The target is a Knr4/Smi1-like domain-containing protein from Bacillaceae.

Target sequence: MSKPSIANVLSGLKNRLGDTNSLTIQSSDGHLFDMSFKFNAPIDEDVLNTYESLPEDYKNFLRLHNGTEFFSWEYGTLFAVHSLEEAVSILEKVKTGDYVPMEYKDDWFPIGYVQDIGGLYIDLSSDKNHLILMGIPVYDLLCDFPAWLDRMIRVNGEMYWEWASKEL

Starting minibinder: FEEIKRAFEEMNGEFMAKMATGKPLTREEYINLLGRLLQIRRELHDFLKKNKSPEAEEILAISDEVLAWFER

Structure prediction before any mutation:
């Protein structure tokens, strides 16, 4: 049983998208609406080499796309992965006190966001590199970036971590 | 929809009253107001997936401005 790779996850998604970089999603009452995706160009390897401490799977994502918007529609984007430049800008704001997260640890690296929930961070202090969702409340997603991304794509951007608690 | 609108009006009224004092929000006030705003926005987005509503779109747009304040 192998762990999903970033390349395979993205390839599976892109096969679903076709030429328009979009999907039609059915709402809970049966209405159809279209969601689109924006894939940035790959990061410059020279830039990436200055960030050796970042998890390899996150770096592999950036090698394919330096930022991506997933499931965009008229009123926003359901979730996104920052360009590395955006991520570093966010980190610098935290270091200078310009950004005041609800709960923050020095080893959390910002990689993206989930719309109207919070910022998405990698916990660099652990070999597991779990994702942290910096929202209200702060939530450990108990999975790493490739696993989370695979799950999000399979559920069309839904907040799947809420499904278990809601249904239980 | 009217419950969403009422919730937004209550949250925004409290937000504006706090802003009028000129004092920074306490951590508890920040968490409370932002949490309500985020929940309202999620409910508005769910409503708009099912309904075309210029009124809901207007409230969402105003909420964008309030959210930008919290993200400073």
């Amino acid at each position: 049983m192998s762990k999903p790779s970033i390349a395979n996850v993205l390839s599976g998604l892109k096969n679903r998208l076709g030429d328009t970089n979009s999907l039609t999603i059915q709402s809970s009452d049966g209405h159809l609406f279209d969601m689109s995706f924006k894939f940035n160009a790959p990061i410059d390897e020279d830039v990436l080499n200055t960030y050796e401490s970042l998890p390899e799977d996150y770096k592999n994502f950036l090698r394919l796309h330096n930022g991506t918007e997933f499931f965009s529609w008229e009123y926003g984007t359901l979730f996104a992965v920052h360009s590395l430049e955006e991520a570093v800008s966010i980190l610098e704001k935290v270091k200078t006190g310009d950004y005041v997260p609800m709960e923050y640890k020095d080893d959390w690296f910002p990689i993206g966001y989930v719309q109207d929930i919070g910022g998405l961070y990698i916990d660099l202090s652990s070999d597991k590199n779990h994702l942290i969702l910096m929202g209200i409340p702060v939530y450990d997603l108990l999975c790493d970036f490739p696993a989370w991304l695979d799950r999000m794509i399979r559920v069309n951007g839904e907040m799947y971590w809420e499904w278990a608690s809601k249904e239980l | 929809f009217e419950e969403i609108k009422r919730a937004f009006e209550e949250m925004n009224g409290e937000f504006m009253a706090k802003m009028a004092t000129g004092k920074p929000l306490t951590r508890e006030e920040y968490i409370n107001l932002l949490g309500r705003l985020l929940q309202i926005r999620r409910e508005l987005h769910d409503f708009l997936k099912k309904n075309k509503s210029p009124e809901a779109e207007e409230i969402l747009a105003i909420s964008d401005e309030v959210l930008a304040w919290f993200e400073r």

All structures and effects here are computed rather than measured, with each effect drawn from a comparison of predicted interfaces.

The first candidate, p.Ile31Val + p.Arg41Thr + p.Leu60Tyr, is predicted to bind much more weakly than the starting binder, which remains the reference. In the reference, the binder's Ile31 rests against the target's Met102 and Ile136, Arg41 forms a salt bridge with the target's Asp116, and Leu60 meets the target's Tyr75. The swaps alter all three spots and leave no reliable binding arrangement, so the blame cannot be divided.

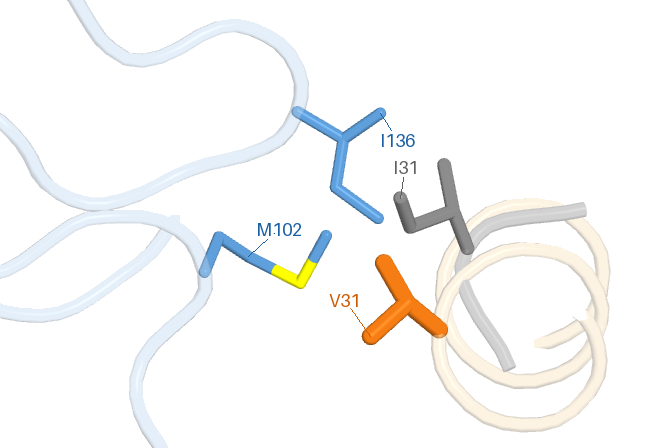
The p.Ile31Val swap near target Met102 and Ile136, overlaid on the reference pose, with the old side chain gray, the new one orange and target residues blue. In every panel, a dashed line is a polar contact in that particular model; the description keeps to bonds found in a majority of the models.

With p.Gly35Asp + p.Arg42His + p.Lys50His, the predicted effect is negative, and the swaps are dropped. On the binder's second helix, Gly35 grazes the target's Ile136, while Arg42 hydrogen-bonds to the backbone of target Asp116 and lies along Ile117 and Met159. Binder Lys50 touches target Asp29. The candidate cannot be placed with confidence, but trading two long, positive side chains for histidines may poorly suit these acidic neighbors.

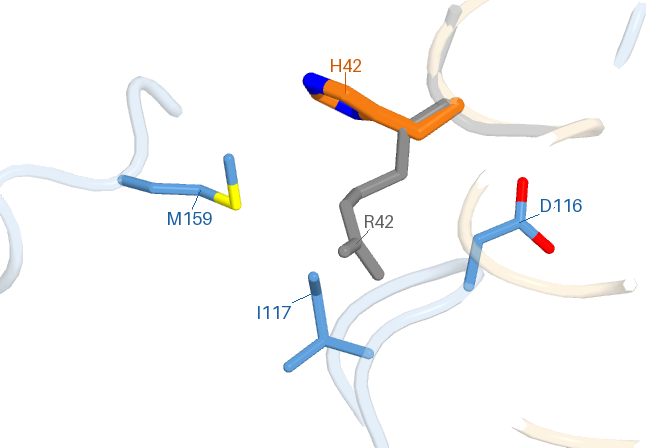
The p.Arg42His swap with target Asp116, Ile117 and Met159.

The combination p.His45Arg + p.Leu48Phe + p.Glu71Tyr comes out ahead in the prediction and becomes the reference. His45 had hydrogen-bonded to the target's Asp116; arginine makes a salt bridge there and reaches the backbone of target Tyr75, though it gives up a contact with Trp73. Phe48 keeps leucine's contact with that same Tyr75. On the third helix, Tyr71 finds the target's Tyr99, where glutamate had no steady partner. Both charge pairing and added aromatic surface could contribute.

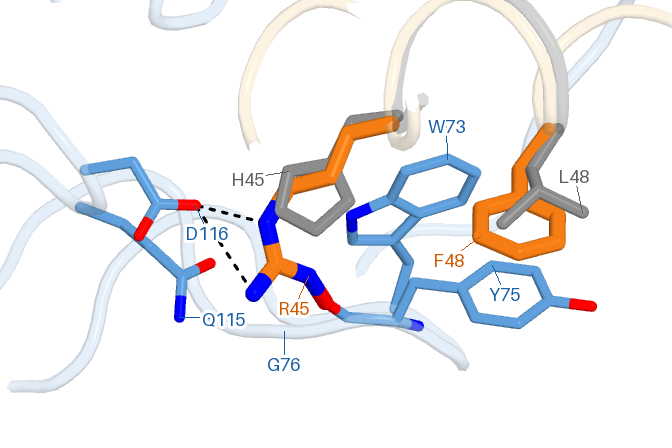
The p.His45Arg and p.Leu48Phe swaps with target Trp73, Tyr75, Gln115 and Asp116.

On its own, p.Arg42Met brings a large predicted loss and is discarded. No dependable pose remains. Methionine could in principle cover the target's Ile117 and Met159, but it has neither arginine's charge nor its side-chain hydrogen-bond donors. That suggests a long, greasy side chain is not enough beside the target's Asp116.

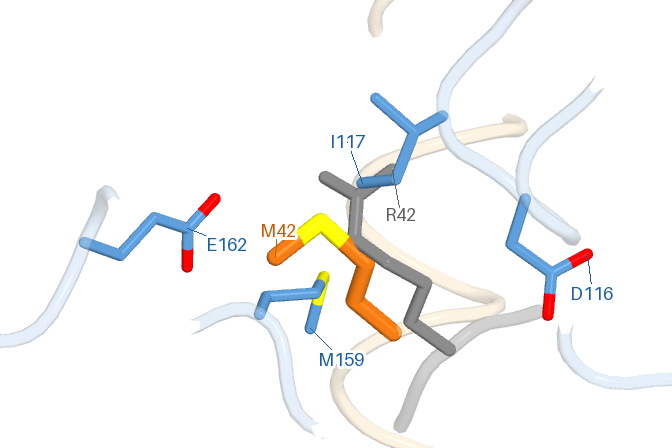
The p.Arg42Met swap with target Asp116, Ile117, Met159 and Glu162.

The single swap p.Tyr30Arg is predicted to be neutral, so the reference stands. Tyrosine only brushes the target's Val100 and Met102. Arginine hydrogen-bonds to the backbone of Asp98 in the same target loop, and binder Leu34 picks up target Pro101, yet these additions bring no clear advantage.

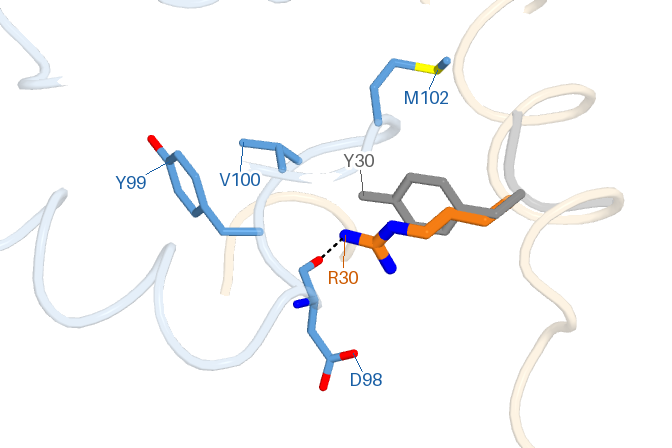
The p.Tyr30Arg swap with target Asp98, Tyr99, Val100 and Met102.

At the binder's N-terminus, p.Phe1Met gives a large predicted gain and is carried forward. Neither side chain has a steady contact with the target, so the contacts do not explain this result.

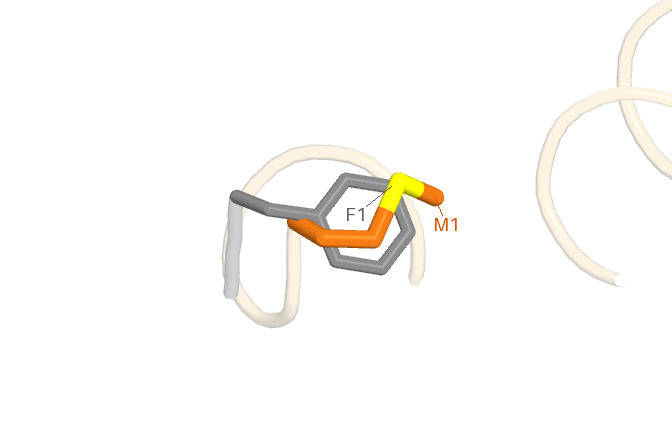
The p.Phe1Met swap, with no target residue close enough to be drawn.

Next, p.Arg27Lys + p.Tyr30Arg + p.Arg41Leu is predicted to bind more tightly and takes over as the reference. Lys27, like the arginine before it, only skims the target around Pro101. Arg30 keeps tyrosine's contact with that proline and adds the bond to the target's Asp98 backbone. Leu41 stays against target Asp116 but gives up the salt bridge.

Elsewhere in the binder, Leu34 gains target Pro101, Arg45 settles against target Asp116, and Arg42 trades its backbone hydrogen bond for a salt bridge with target Glu162. Since p.Tyr30Arg was neutral alone, the benefit may come from the other swaps or from the combination.

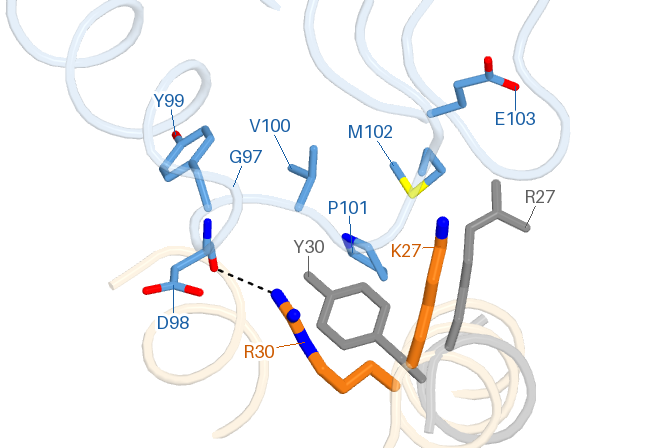
The p.Tyr30Arg and p.Arg27Lys swaps beside the target stretch from Gly97 to Glu103.

For p.Leu38Arg + p.Lys52Asn + p.Tyr71Val, the predicted effect is strongly negative, and the reference is unchanged. Arg38 keeps leucine's contact with target Asp116 and adds hydrogen bonds to the backbone of Ile117 and Met134. However, Asn52, in a binder loop, loses lysine's salt bridge with target Glu74, and Val71 no longer reaches the target's Tyr99 and Val100. Binder residues 30 and 31 also slip off target Pro101. The new bonds apparently cannot make up for what is lost.

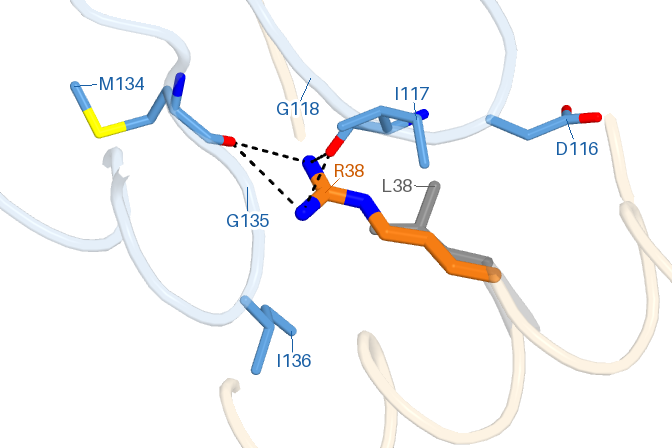
The p.Leu38Arg swap with target Asp116, Ile117, Met134 and Ile136.

The lone swap p.Lys27Ile falls far behind in the prediction and is not kept. Lysine has only a glancing contact with the target's Pro101, and isoleucine has no steady one. The binder's Arg30 and Ile31 also lose that proline, so the cost may be indirect, with the branched side chain changing how this end of the helix sits.

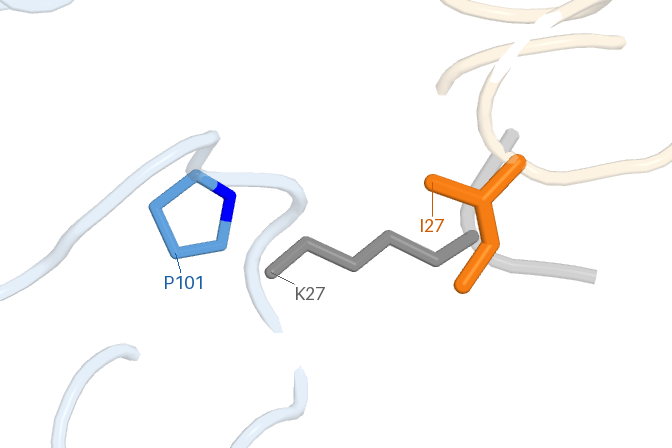
The p.Lys27Ile swap with target Pro101.

The candidate p.Lys27Arg + p.Leu34Gln + p.Leu38Phe is predicted to be strongly deleterious and is set aside. Its placement on the target is uncertain. Position 27 merely regains its original residue, but glutamine puts a polar group where Leu34 lay against the target's nonpolar Pro101 and Ile136, and phenylalanine adds bulk beside target Asp116. Either could be costly.

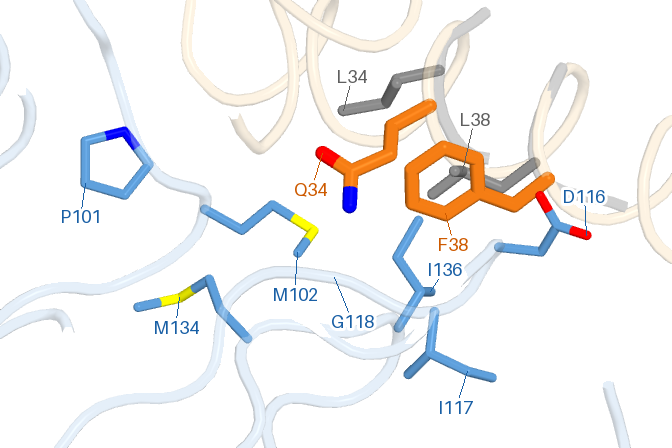
The p.Leu34Gln and p.Leu38Phe swaps with target Pro101, Asp116, Ile117 and Ile136.

With p.Arg30Lys, predicted binding is about the same, and the reference keeps its arginine. Lysine holds the contact with the target's Pro101 but drops the hydrogen bond to the Asp98 backbone. Together with the neutral tyrosine-to-arginine swap, this suggests the bond is worth little.

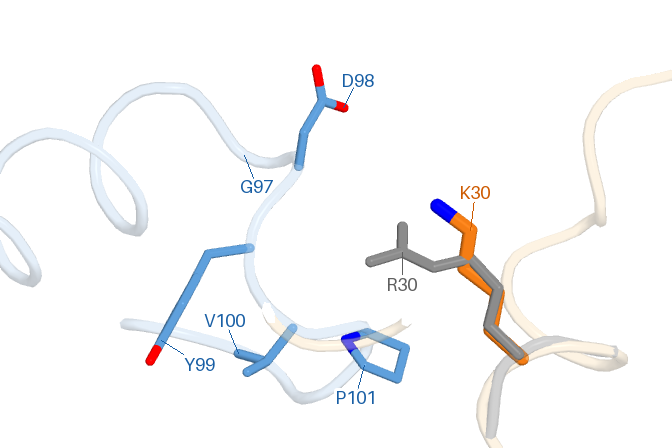
The p.Arg30Lys swap beside the target stretch from Gly97 to Pro101.

A large predicted loss follows p.Leu34Gln + p.Leu60Val + p.Phe70Arg, which is not adopted. In the reference, Leu34 covers the target's Pro101 and Ile136, Leu60 meets target Tyr75, and Phe70 grazes target Tyr99. Each swap removes nonpolar surface, and no convincing pose survives. Glutamine at 34 again accompanies a loss, though it has not been tested alone.

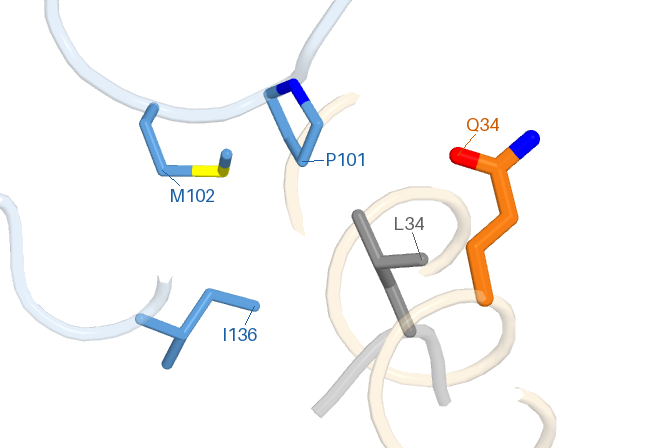
The p.Leu34Gln swap overlaid on the reference pose, with target Pro101, Met102 and Ile136.

The set p.Leu38Val + p.Phe48His + p.Glu57Asp is predicted to bind far more weakly, leaving the reference in place. Val38 still touches the target's Asp116, but His48 retains only Tyr75 of the target's Trp73 and Tyr75 pair. The shorter Asp57 loses glutamate's hydrogen bond to that tyrosine and hardly reaches it. Binder Ile31, Leu41 and Tyr71 also shed contacts, as though smaller side chains loosen the whole fit.

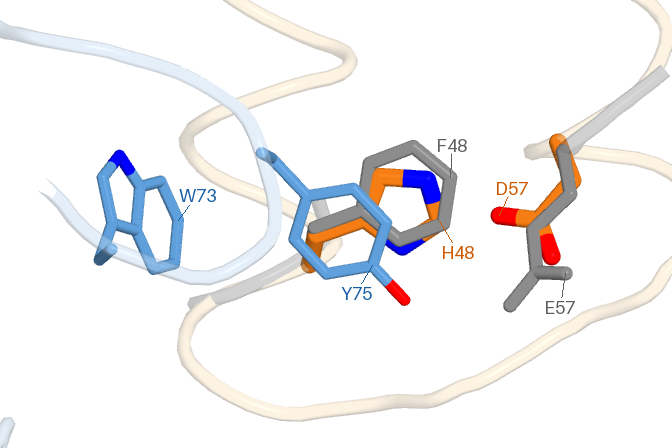
The p.Phe48His and p.Glu57Asp swaps with target Trp73 and Tyr75.

Combining p.Lys27Glu + p.Leu41Ile + p.Lys50Tyr has a strongly negative predicted effect, and none of the swaps is retained. The binder finds no well-defined position. Lys50 had touched the target's His31 and formed a salt bridge with its Asp29, which tyrosine cannot do. The charge reversal at 27 and the altered branching at 41, beside target Asp116, may also matter.

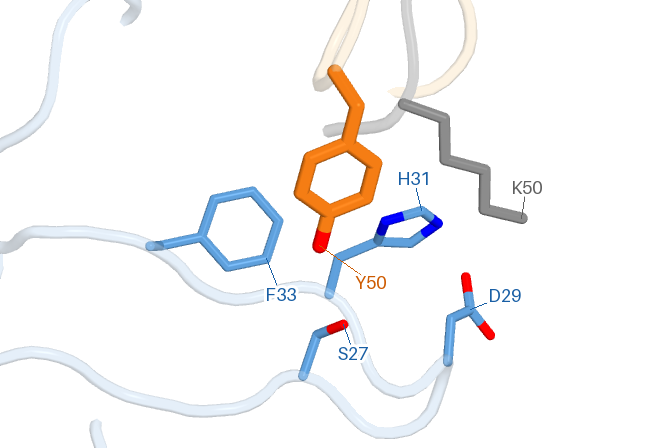
The p.Lys50Tyr swap overlaid on the reference pose, with target Ser27, Asp29, His31 and Phe33.

In the prediction, p.Leu38Phe + p.Phe48Tyr + p.Glu57Gln comes out far behind, so the reference holds. Phe38 adds a contact with the target's Ile117, and Tyr48 adds a hydrogen bond to the target's Tyr75. Gln57 keeps its own bond to that tyrosine while removing a like-charge pairing with target Glu74. These changes look favorable, and they do not account for the loss.

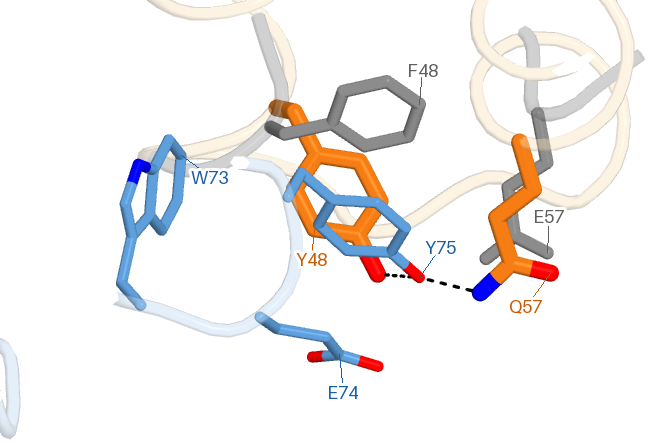
The p.Phe48Tyr and p.Glu57Gln swaps with target Trp73, Glu74 and Tyr75.

The swaps p.Arg45His + p.Asp46Ser + p.Tyr71Glu are predicted to be highly deleterious and go no further. Asp46 has no steady target contact, but the other two swaps restore starting residues. They remove the arginine that links the target's Tyr75 backbone and Asp116, along with the ring lying against its Tyr99 and Val100. The resulting pose is unreliable, consistent with one or both being important.

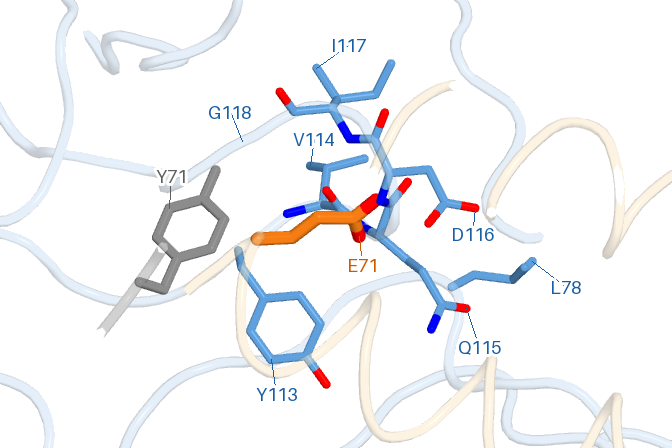
The p.Tyr71Glu swap overlaid on the reference pose, with target Leu78 and the stretch from Tyr113 to Gly118.

For p.Arg42Ser + p.Tyr71Phe + p.Arg72Trp, the prediction is much weaker binding, and the reference stays. Ser42 loses the salt bridge with target Glu162 and the contacts with Ile117 and Met159. Phe71 keeps the target's Tyr99 but not Val100. At the binder's tip, where arginine only brushed target Lys93, Trp72 lies against Gly118, Met134 and Gly135, while binder residues 30 and 31 leave target Pro101. Given the methionine result, losing Arg42 is a likely contributor.

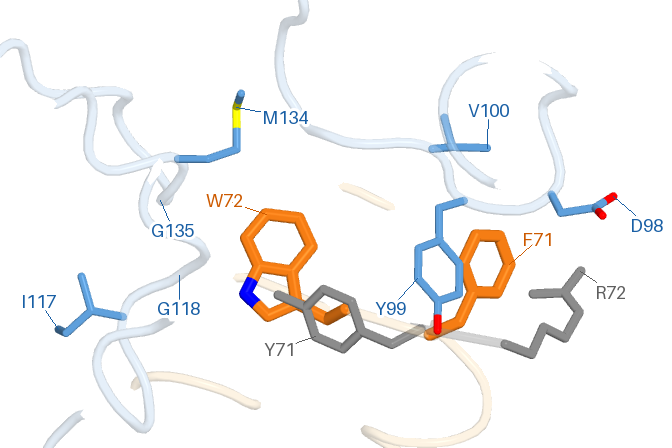
The p.Arg72Trp and p.Tyr71Phe swaps, with the reference overlaid on the candidate's pose, near target Tyr99, Val100, Gly118, Met134 and Gly135.

With p.Arg30Tyr + p.Arg45Val + p.Phe48Leu, the predicted loss is large, and the swaps are rejected. No trustworthy pose emerges. Position 30 tolerated tyrosine earlier, which points toward the other two swaps. Valine cannot reproduce Arg45's salt bridge with target Asp116 or its bond to the Tyr75 backbone, and leucine offers less surface to the target's Trp73 and Tyr75.

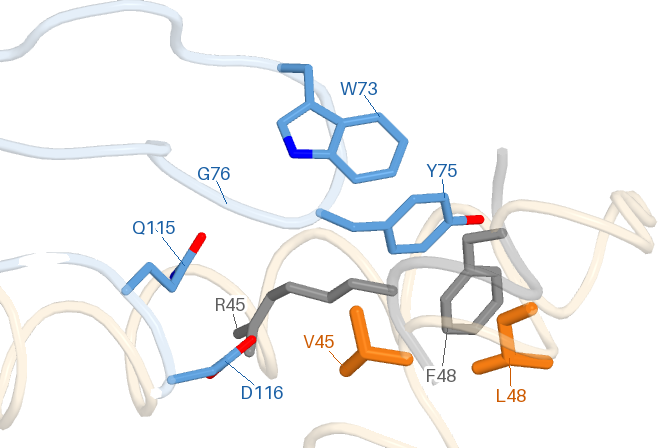
The p.Arg45Val and p.Phe48Leu swaps overlaid on the reference pose, with target Trp73, Tyr75, Gln115 and Asp116.

The best design overall carries p.Phe1Met + p.Arg27Lys + p.Tyr30Arg + p.Arg41Leu + p.His45Arg + p.Leu48Phe + p.Glu71Tyr. It has a confidently modelled interface and is predicted to bind much more tightly than the starting binder.

Final sequence: MEEIKRAFEEMNGEFMAKMATGKPLTKEERINLLGRLLQILRELRDFFKKNKSPEAEEILAISDEVLAWFYR

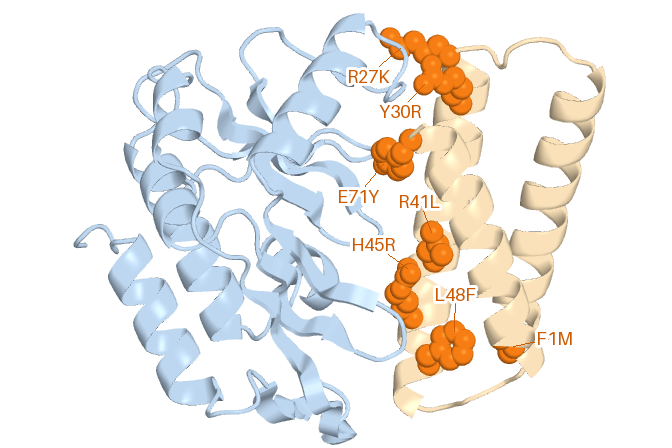
The final complex, with the target pale blue, the binder pale orange and the side chains that differ from the start shown as orange spheres.

The predictions favor a binder whose second helix presents long, positive side chains to the target's acidic residues. Arg42, paired with target Glu162 and lying along Asp116, Ile117 and Met159, has the most direct support. Arg45 with target Asp116, Lys50 with target Asp29 and the loop residue Lys52 with target Glu74 fit the same pattern, although they were only changed in groups. Position 41 can do without its charge, as leucine shows.

Around these, the favored design places nonpolar Ile31 and Leu34 against the target's Pro101 and Ile136, Leu38 beside its Asp116, and Tyr71 against its Tyr99 and Val100. Binder Phe48, Glu57 and Leu60 surround the target's Tyr75. Position 30 accepts tyrosine, arginine or lysine, and methionine is preferred to phenylalanine at position 1 for reasons the interface does not reveal.

The predictions argue most clearly against replacing Arg42 or putting isoleucine at 27. More tentatively, they disfavor shortening the side chains at 45, 48, 57 and 71, making 34 polar, or replacing Leu38, even when the replacement makes extra contacts.